# A nanobody against an ArsR-type helix-turn-helix protein

The surface covered by this nanobody was made of two helices and the loops that follow them, including the tail at the end of the chain. It belonged to an HTH arsR-type domain-containing protein from Alphaproteobacteria. Every structure and binding effect described here came from computation, and none from measurement.

The target sequence: MGCRPSMGSSMQPITPLWEAAEATSVKLRAYAQRQRLMILINLLHGELSVHQLDDATHIGQPALSQQLAMLRSAQLVDSRREAKHVIYSLANDEVRNCVKQIETMFFTA

The starting nanobody: DVQLQASGGGSVQAGGSLRLSCVASQNISDFTALGWYRQVPGSQRERVALILAKNPQVAGSVEGRFTISRDNAKNSIYLQMNNLKPEDSAVYYCRASTLNDYWGQGTQVTVSS

Co-folded model of the target and the binder:
């Protein structure tokens, strides 16, 4: 998204920083929920089926499916079919690195 | 570089118990996650147990039978495996993680019926 010209020639346009901060804020809100963090941190430590995620997080249905849908919509997780199961994983290395930093900064073993 | 040395595997009859040990070359309090995984030939490594944010957890398939624990003074991670079943037969790997992942060499567990 490019920066738009300001309203008047002597004024600077609304900066790309404002737009980038808004987009970043939306993405961060996708991480910033207890159940979604529990899911994401578990997926850092291995791909899991929906059943395995429920075992690890104890979120329960339908909330678990709702949170997974939100994470997929935010492009934080992907899924694939493996035989009779749907397996969830973190979407890419960028997300993996972000979740790992969250874990390292705020969680300890 | 961090070294993990796994031990304690062996052969037991179904219903038996084993205790796996994993000794780290550095202070295990430095890691954010500690765990045990298992693998049968031809399959992907499966998460069995994890300590995350000081909270231990085990896979549903071993709940009530397996317990993960740690001893910071001995730089060691343990997996107590009770009521073993033939389907628990696998190579068991310990893992310690922070920004990097470190794996033990594996220890074989064989459960005969």
């Amino acid at each position: 998204m490019g920066c738009r010209p300001s309203m008047g020639s002597s004024m600077q346009p609304i900066t790309p920083l404002w737009e980038a901060a808004e987009a970043t804020s939306v993405k961060l809100r996708a991480y910033a929920q207890r159940q979604r963090l529990m899911i994401l941190i578990n997926l850092l430590h291995g791909e899991l089926s929906v059943h395995q995620l429920d075992d690890a997080t104890h979120i329960g249905q339908p909330a678990l499916s709702q949170q997974l849908a939100m994470l997929r919509s935010a492009q934080l997780v992907d899924s694939r079919r493996e035989a009779k199961h749907v397996i969830y994983s973190l979407a890419n290395d960028e997300v993996r690195n972000c979740v790992k930093q969250i874990e390292t900064m705020f969680f300890t073993a | 570089d961090v070294q993990l040395q796994a031990s304690g595997g062996g052969s037991v009859q179904a219903g038996g118990s084993l205790r796996l040990s994993c000794v780290a070359s550095q202070n295990i309090s430095d890691f954010t996650a500690l765990g045990w995984y298992r693998q049968v030939p031809g399959s992907q490594r499966e998460r069995v147990a994890l300590i995350l944010a000081k909270n231990p957890q085990v896979a549903g398939s071993v709940e009530g039978r397996f317990t993960i624990s740690r001893d910071n003074a001995k730089n060691s991670i343990y997996l107590q495996m009770n009521n073993l079943k033939p389907e628990d037969s696998a190579v068991y790997y310990c893992r310690a993680s922070t920004l990097n992942d470190y794996w033990g060499q594996g220890t074989q567990v064989t459960v005969s019926s």

Residues are numbered sequentially along each chain, with no antibody numbering scheme. On the target, one helix presented Ile41, Asn42 and His45, the other presented Lys100, Glu103 and Thr104, and Phe107, Thr108 and Ala109 formed the tail. The binder met this surface with its three loops, CDR1 to CDR3, and a few framework residues. Each candidate was made by changing the binder in the working design, the best so far, and was compared with that design.

## CDR2 and CDR3 along the helices

We began with Thr98→Trp in CDR3, where the threonine only grazed the target's Lys100 and Thr104. The change was predicted to be deleterious. The model could no longer place the binder reliably, perhaps because the large ring was hard to accommodate with the surrounding loops as they were.

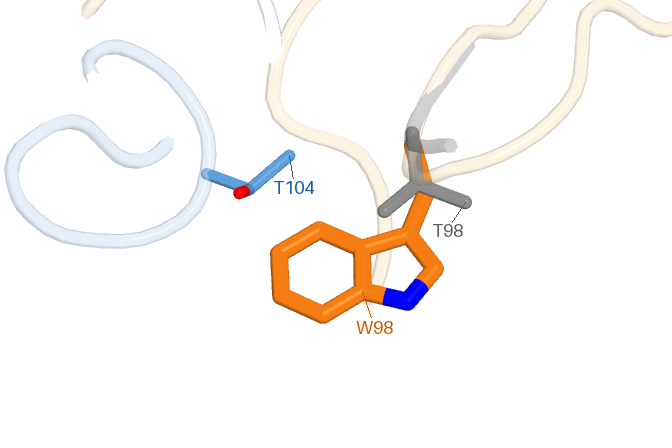
Thr98→Trp near target Thr104, with the old side chain in gray, the new one in orange and the target in blue. Dashes in these pictures mark polar contacts in a single prediction; the text goes by what most predictions agree on, which may be fewer bonds.

Leu50→Pro altered a CDR2 residue that lay against the target's His45. By the model, this candidate was less likely to bind, and its position on the target was uncertain. Proline has less reach than leucine and constrains the backbone, and either could have disturbed the contact.

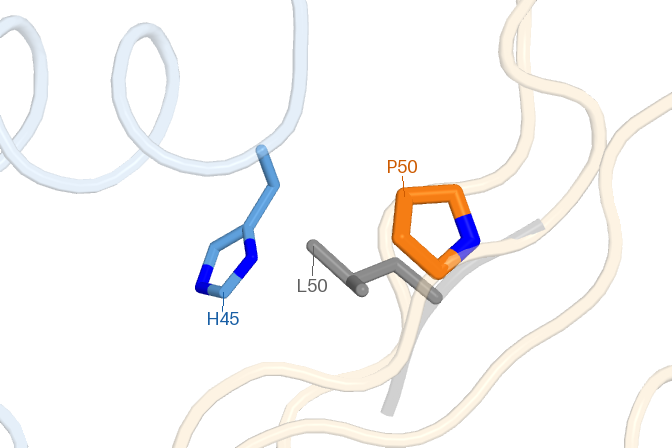
Leu50→Pro, overlaid on the working design's pose, with target His45.

Further along CDR2, Asn55→Glu replaced a residue with no lasting contact with the target. The predicted effect was neutral. Glutamate found no partner either, so the added charge probably sat outside the interface. The starting sequence remained the working design.

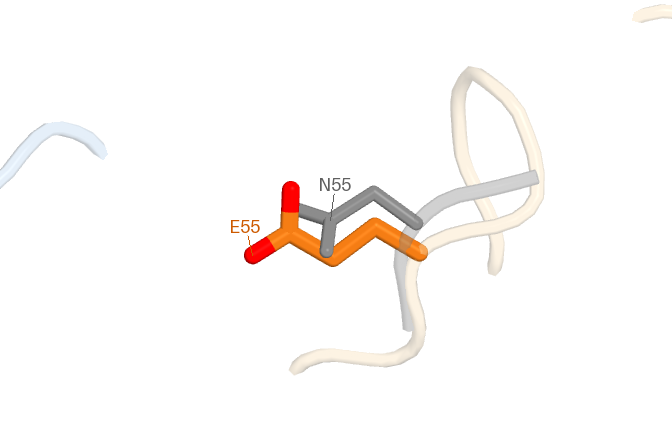
Asn55→Glu, with no target residue close enough to be drawn.

Leu99 in CDR3 rested on the target's Lys100 and Thr104 and made a backbone hydrogen bond to Lys100. Leu99→His was also predicted to be neutral, and was not kept. Histidine still rested on Thr104, while the binder's Ser97 and Thr98 took over hydrogen bonding to Lys100. Several contacts with the target's tail disappeared, so gains and losses may have cancelled.

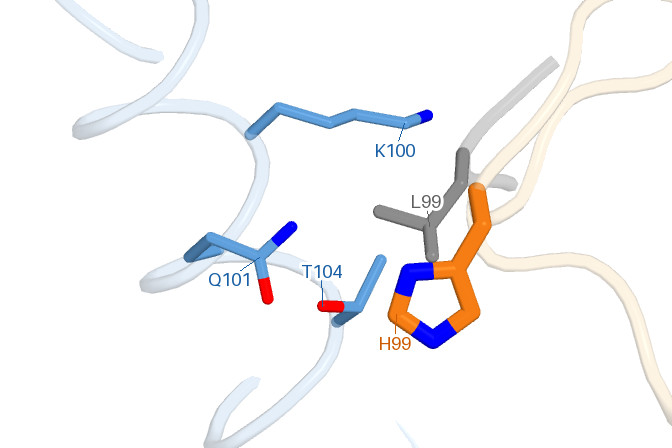
Leu99→His beside target Lys100, Gln101 and Thr104.

The next candidate was Phe31→Ala/Thr32→Ala/Leu52→Ile. In CDR1, Phe31 and Thr32 both bonded through their backbones to the target's Ala109, and Thr32 also packed against and hydrogen-bonded to Glu103. Leu52 in CDR2 covered the target's Ile41 and His45. The set was predicted to destabilize the complex, and no dependable arrangement emerged. It removed a hydroxyl and reshaped a hydrophobic contact at once, so no single change could be blamed.

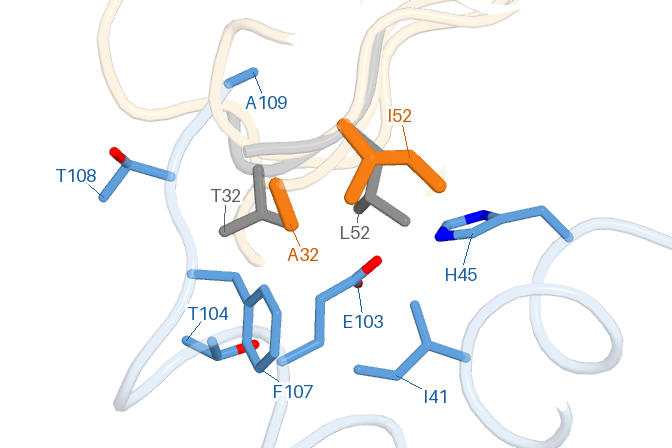
Thr32→Ala and Leu52→Ile, overlaid on the working design's pose, with target Ile41, His45, Glu103, Thr104 and the tail.

Leu99→Lys returned to the leucine that lay on the target's Lys100 and Thr104. Predicted binding was essentially unchanged, and leucine stayed. The new lysine only brushed Lys100, the backbone of binder Thr98 took up the hydrogen bond, and tail contacts were again lost. With leucine, histidine and lysine all comparable, this side chain seemed to matter little.

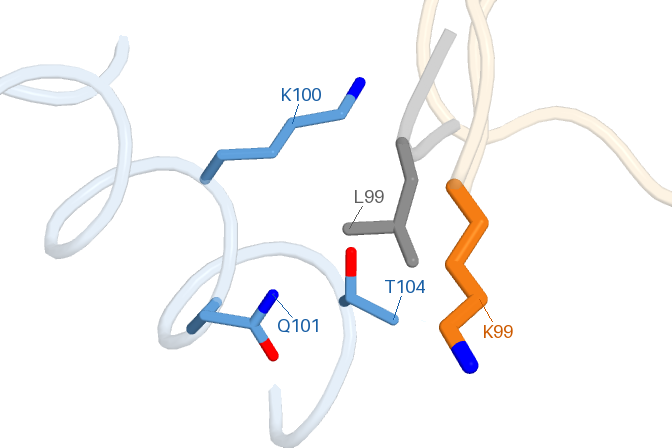
Leu99→Lys beside target Lys100, Gln101 and Thr104.

Thr98→Ile kept the branched shape of the threonine that skimmed the target's Lys100 and Thr104, but removed its hydroxyl. The model rated this candidate less likely to bind and could not settle on a pose. The old contacts were too light to explain that, though extra hydrophobic bulk alone evidently did not help.

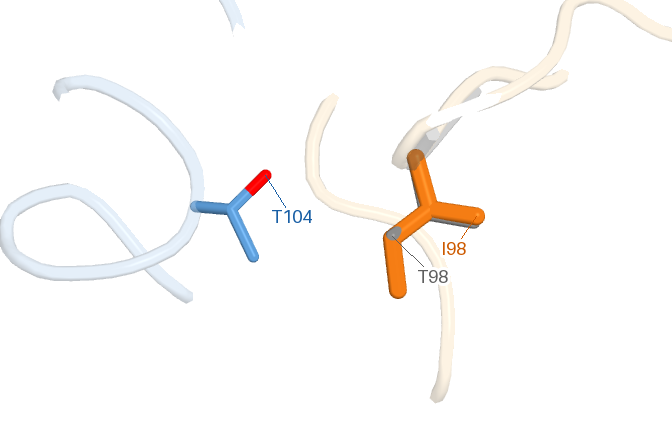
Thr98→Ile near target Thr104.

With Leu50→Phe, an aromatic ring replaced the leucine against the target's His45. This was predicted to be deleterious, and the docking became unreliable. Phenylalanine can stack with histidine, but the space here may not have suited a wider, rigid side chain.

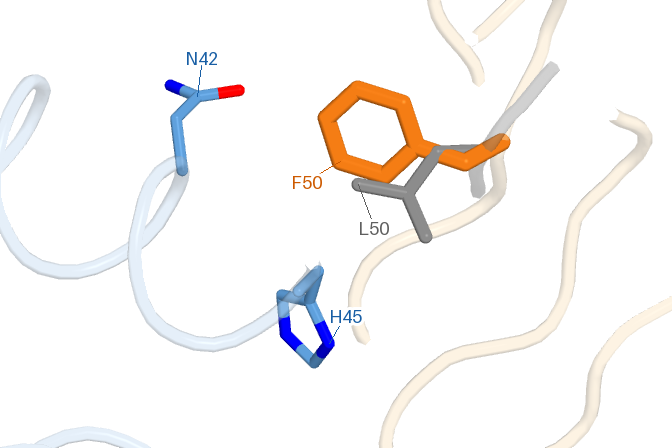
Leu50→Phe with target Asn42 and His45.

Leu50→Ser put a small polar residue at the same contact with the target's His45. It was predicted to destabilize the complex, again without a well-defined pose. Since proline, phenylalanine and serine all fared worse, the site probably depended on leucine's particular size and shape as well as its hydrophobicity.

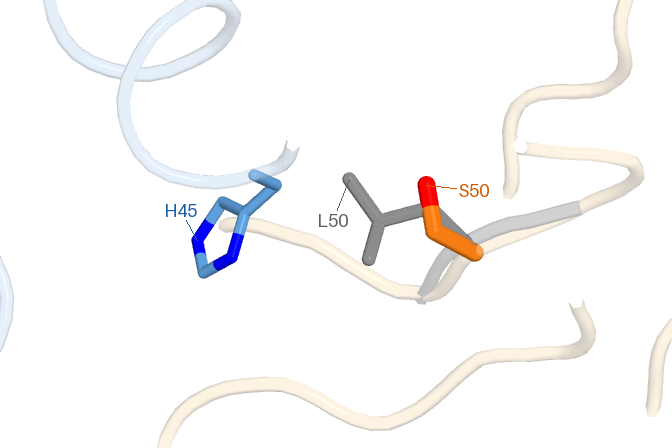
Leu50→Ser, overlaid on the working design's pose, with target His45.

## The loops around Glu103 and the target's tail

Thr32→Val/Ala53→Asn/Lys54→Thr changed three residues that held the target's tail through backbone hydrogen bonds, Thr32 to Ala109 and the two CDR2 residues to Thr108. Thr32 also bonded to the target's Glu103, and Lys54 leaned on Ala109. The combination was predicted to be deleterious and gave no trustworthy placement. Valine lacks the hydroxyl that could bond to Glu103, but the CDR2 changes could equally have been responsible.

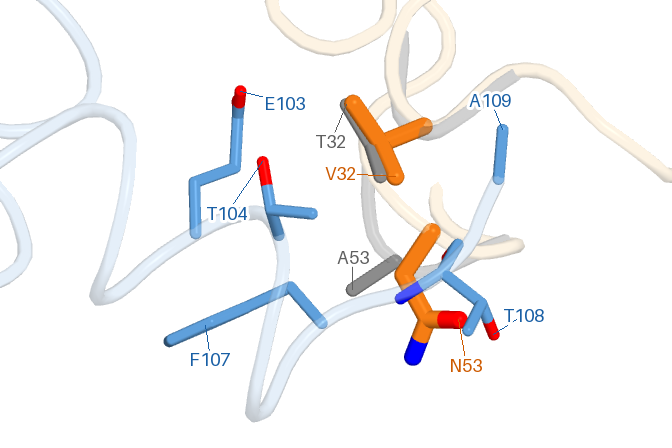
Thr32→Val and Ala53→Asn, overlaid on the working design's pose, with target Glu103, Thr104 and the tail.

Then came Ala53→Tyr/Thr98→Trp/Leu99→Ser. Ala53 had made a backbone bond to the target's Thr108, Thr98 had hardly reached Lys100 and Thr104, and Leu99 had rested on both. This candidate was predicted to stabilize the complex and became the working design.

The binder shifted on the target. Tyr53 hydrogen-bonded to Glu103 and packed against it and Phe107, Trp98 lay on Glu103 with its backbone bonded to Lys100, and Ser99 made only glancing contact. The binder's Leu52 and Gln57 reached the target's Asn42, while CDR1 gave up some contacts. Tryptophan at 98 had been unfavorable alone, so its value apparently depended on one or both accompanying changes, perhaps through the new pose.

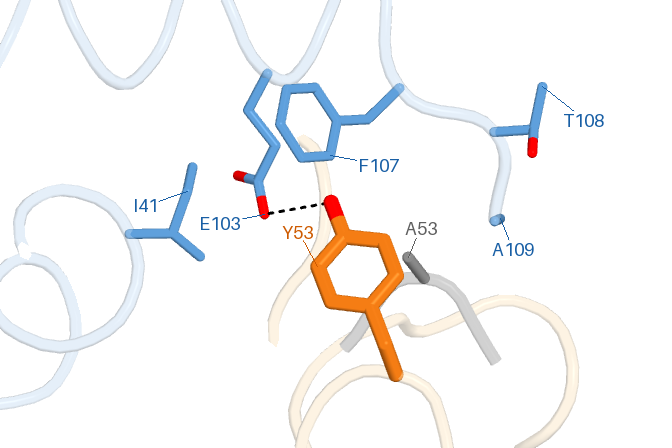
Ala53→Tyr with target Ile41, Glu103, Phe107, Thr108 and Ala109.

On this new background, Ser97→Arg lengthened a CDR3 residue that just reached the target's His45 and Lys100. It was predicted to be strongly deleterious, leaving the pose unresolved. Although the target's Glu103 was nearby, a long, positive side chain may have been crowded or repelled by Lys100.

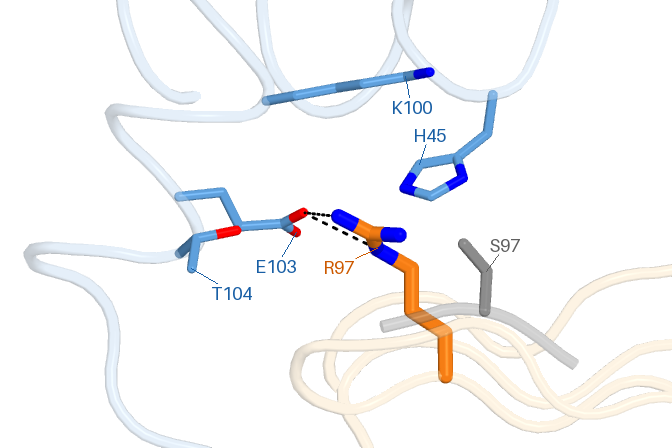
Ser97→Arg among target His45, Lys100, Glu103 and Thr104.

Thr32→Ser removed a single methyl group from a CDR1 residue that now rested on the target's Ala109. The model found this candidate much more likely to bind, and it became the working design. Ser32 hydrogen-bonded to Glu103, and the binder's Trp98 gained packing on the target's Thr104, Phe107 and Thr108. The smaller residue probably let its hydroxyl reach the carboxylate while allowing the tryptophan to settle against the target.

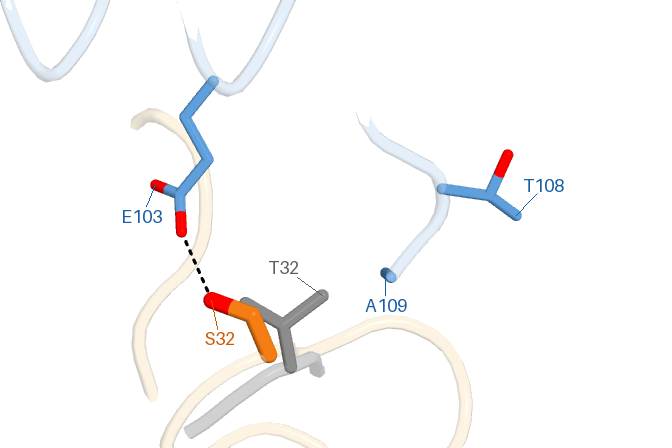
Thr32→Ser with target Glu103, Thr108 and Ala109.

Next door, Phe31→Ile replaced a residue in only faint contact with the target's Ala109. A large destabilization was predicted. Isoleucine made no persistent contact, and Trp98 came away from the target's Glu103, Thr104 and Phe107, although CDR3 gained hydrogen bonds to Lys100. Phe31 may have acted indirectly, supporting the loop arrangement that positioned the tryptophan.

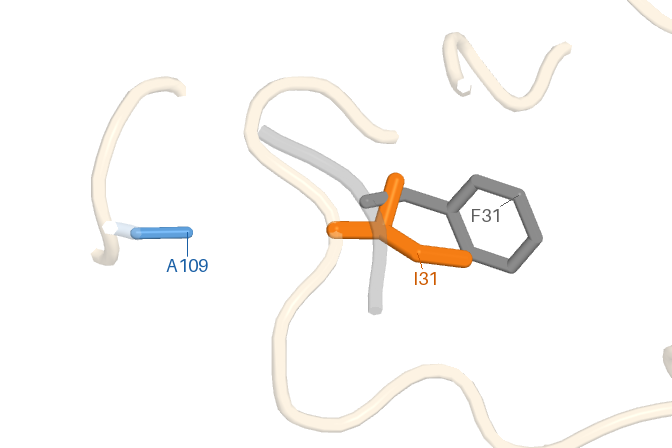
Phe31→Ile near target Ala109.

Ser32→Arg/Leu52→Met/Asn55→Thr involved the serine bonded to the target's Glu103, the leucine covering Ile41, Asn42 and His45, and an asparagine outside the interface. Together they were predicted to be strongly deleterious. Arg32 turned to the tail, packing along it and bonding to the backbone of Phe107 in place of Glu103. Met52 kept the leucine's partners, and Thr55 stayed clear of the target. The binder's Trp98 lost Phe107 and its Tyr53 lost Ile41, making arginine a plausible cause, though it was not tried alone.

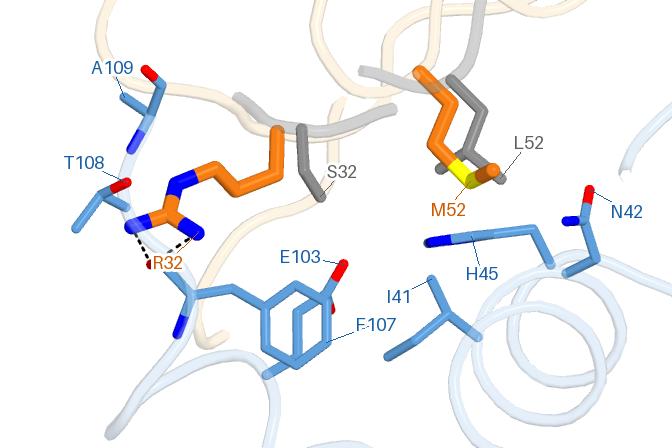
Ser32→Arg and Leu52→Met with target Ile41, Asn42, His45, Glu103 and the tail.

Tyr53→Met changed the CDR2 ring that packed on the target's Ile41, Glu103 and Phe107 and hydrogen-bonded to Glu103. By the model, binding became far less likely. Methionine still touched Glu103 and Phe107, but lost the hydrogen bond and the contact with Ile41. The binder's Leu52 and Gln57 also let go of Asn42. Tyrosine probably suited the site because it bridged both helices with a ring and a hydroxyl.

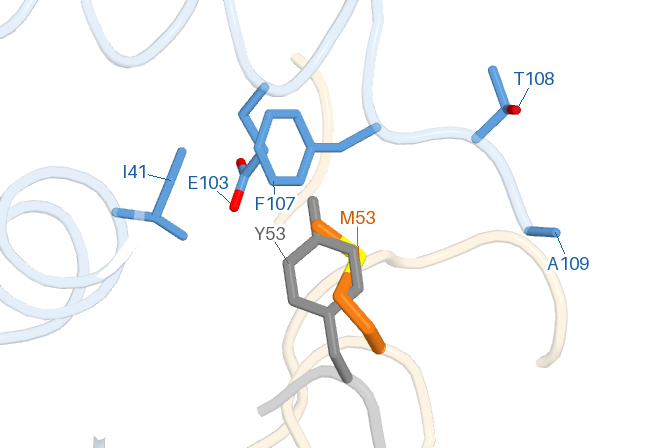
Tyr53→Met with target Ile41, Glu103, Phe107, Thr108 and Ala109.

Trp98→Asn put a small amide in place of the ring spread across the target's Glu103, Thr104 and tail. This was predicted to destabilize the complex severely. Asn98 made only a backbone hydrogen bond to Lys100, and the binder's Tyr53 slipped off Ile41. In this pose, the broad surface of tryptophan appeared to be a major part of the interface.

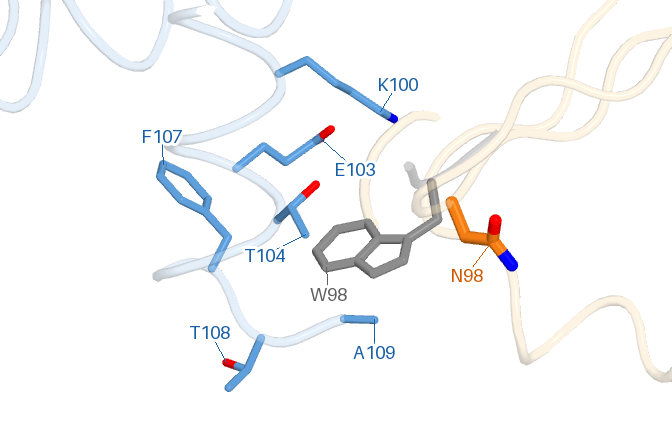
Trp98→Asn with target Lys100, Glu103, Thr104 and the tail.

## Between His45 and Lys100

Ser97→Tyr enlarged the CDR3 serine that now sat just within reach of the target's His45. The change was predicted to be beneficial and was carried into the working design. Tyr97 packed on His45 and Lys100 and hydrogen-bonded to Glu103. In the framework, Tyr37 lost its bond to the target's His45 backbone, and Arg47 stopped packing on His45 and Leu48. Filling the space between the helices with an uncharged ring apparently outweighed those losses.

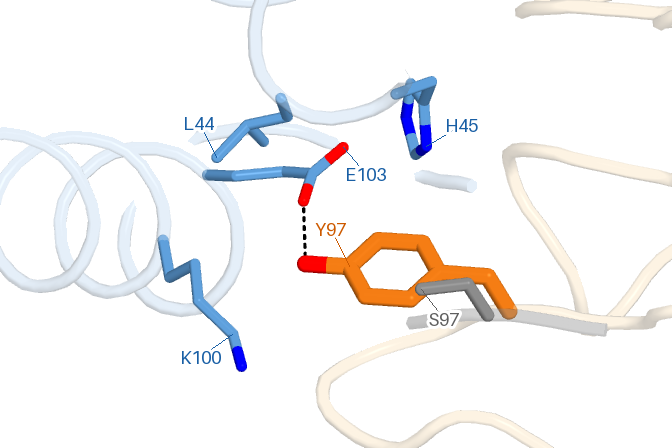
Ser97→Tyr among target Leu44, His45, Lys100 and Glu103.

Tyr97→Glu exchanged that ring, with its contacts to the target's His45, Lys100 and Glu103, for a carboxylate. The predicted effect was strongly deleterious, and the model no longer found a convincing pose. Glutamate might have paired with Lys100, but it removed the ring and brought negative charge near Glu103. Arginine had also fared badly here, suggesting that the site suited neither charge.

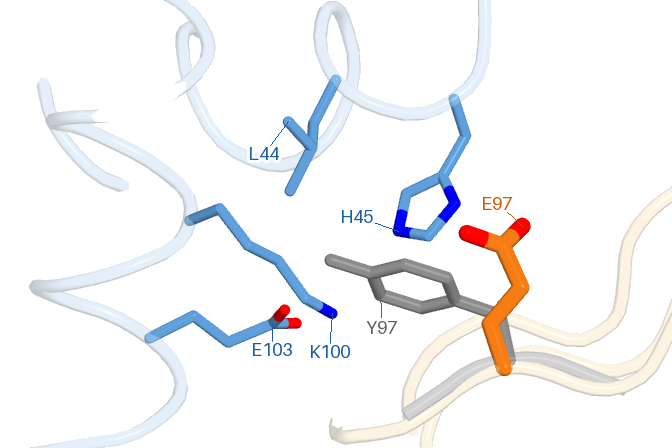
Tyr97→Glu among target Leu44, His45, Lys100 and Glu103.

## What this surface asks of a binder

The best design overall carried Thr32→Ser/Ala53→Tyr/Ser97→Tyr/Thr98→Trp/Leu99→Ser. It was predicted to be much more likely to bind than the start, and its interface was modelled with confidence.

Its sequence: DVQLQASGGGSVQAGGSLRLSCVASQNISDFSALGWYRQVPGSQRERVALILYKNPQVAGSVEGRFTISRDNAKNSIYLQMNNLKPEDSAVYYCRAYWSNDYWGQGTQVTVSS

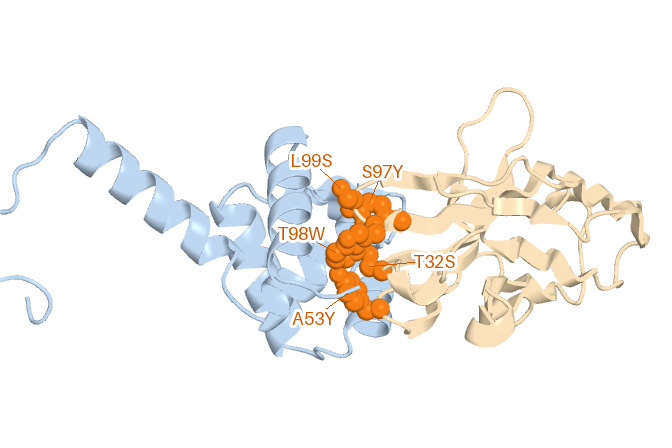
The final complex, with the target in pale blue, the binder in pale orange and the side chains that differ from the start as orange spheres.

The predictions favored surrounding the target's Glu103 with uncharged hydrogen-bond donors: a small serine at binder position 32, and tyrosines at 53 and 97 whose rings also reached across to Ile41 and His45, respectively. They favored tryptophan at 98 to cover the target's Glu103, Thr104, Phe107 and Ala109, but only once the neighboring residues had changed too. Around the target's His45 and Asn42, the binder retained Leu50 and Leu52 for packing and Arg47, Gln57 and Arg95 for hydrogen bonds. Of these, only position 50 was varied alone, and leucine was preferred.

Positions 55 and 99 looked tolerant in the starting pose. The predictions argued against a charge at 97, against trading the rings at 53 and 98 for smaller side chains, and against replacing Phe31 with isoleucine, since even a residue that hardly met the target seemed to support those that did.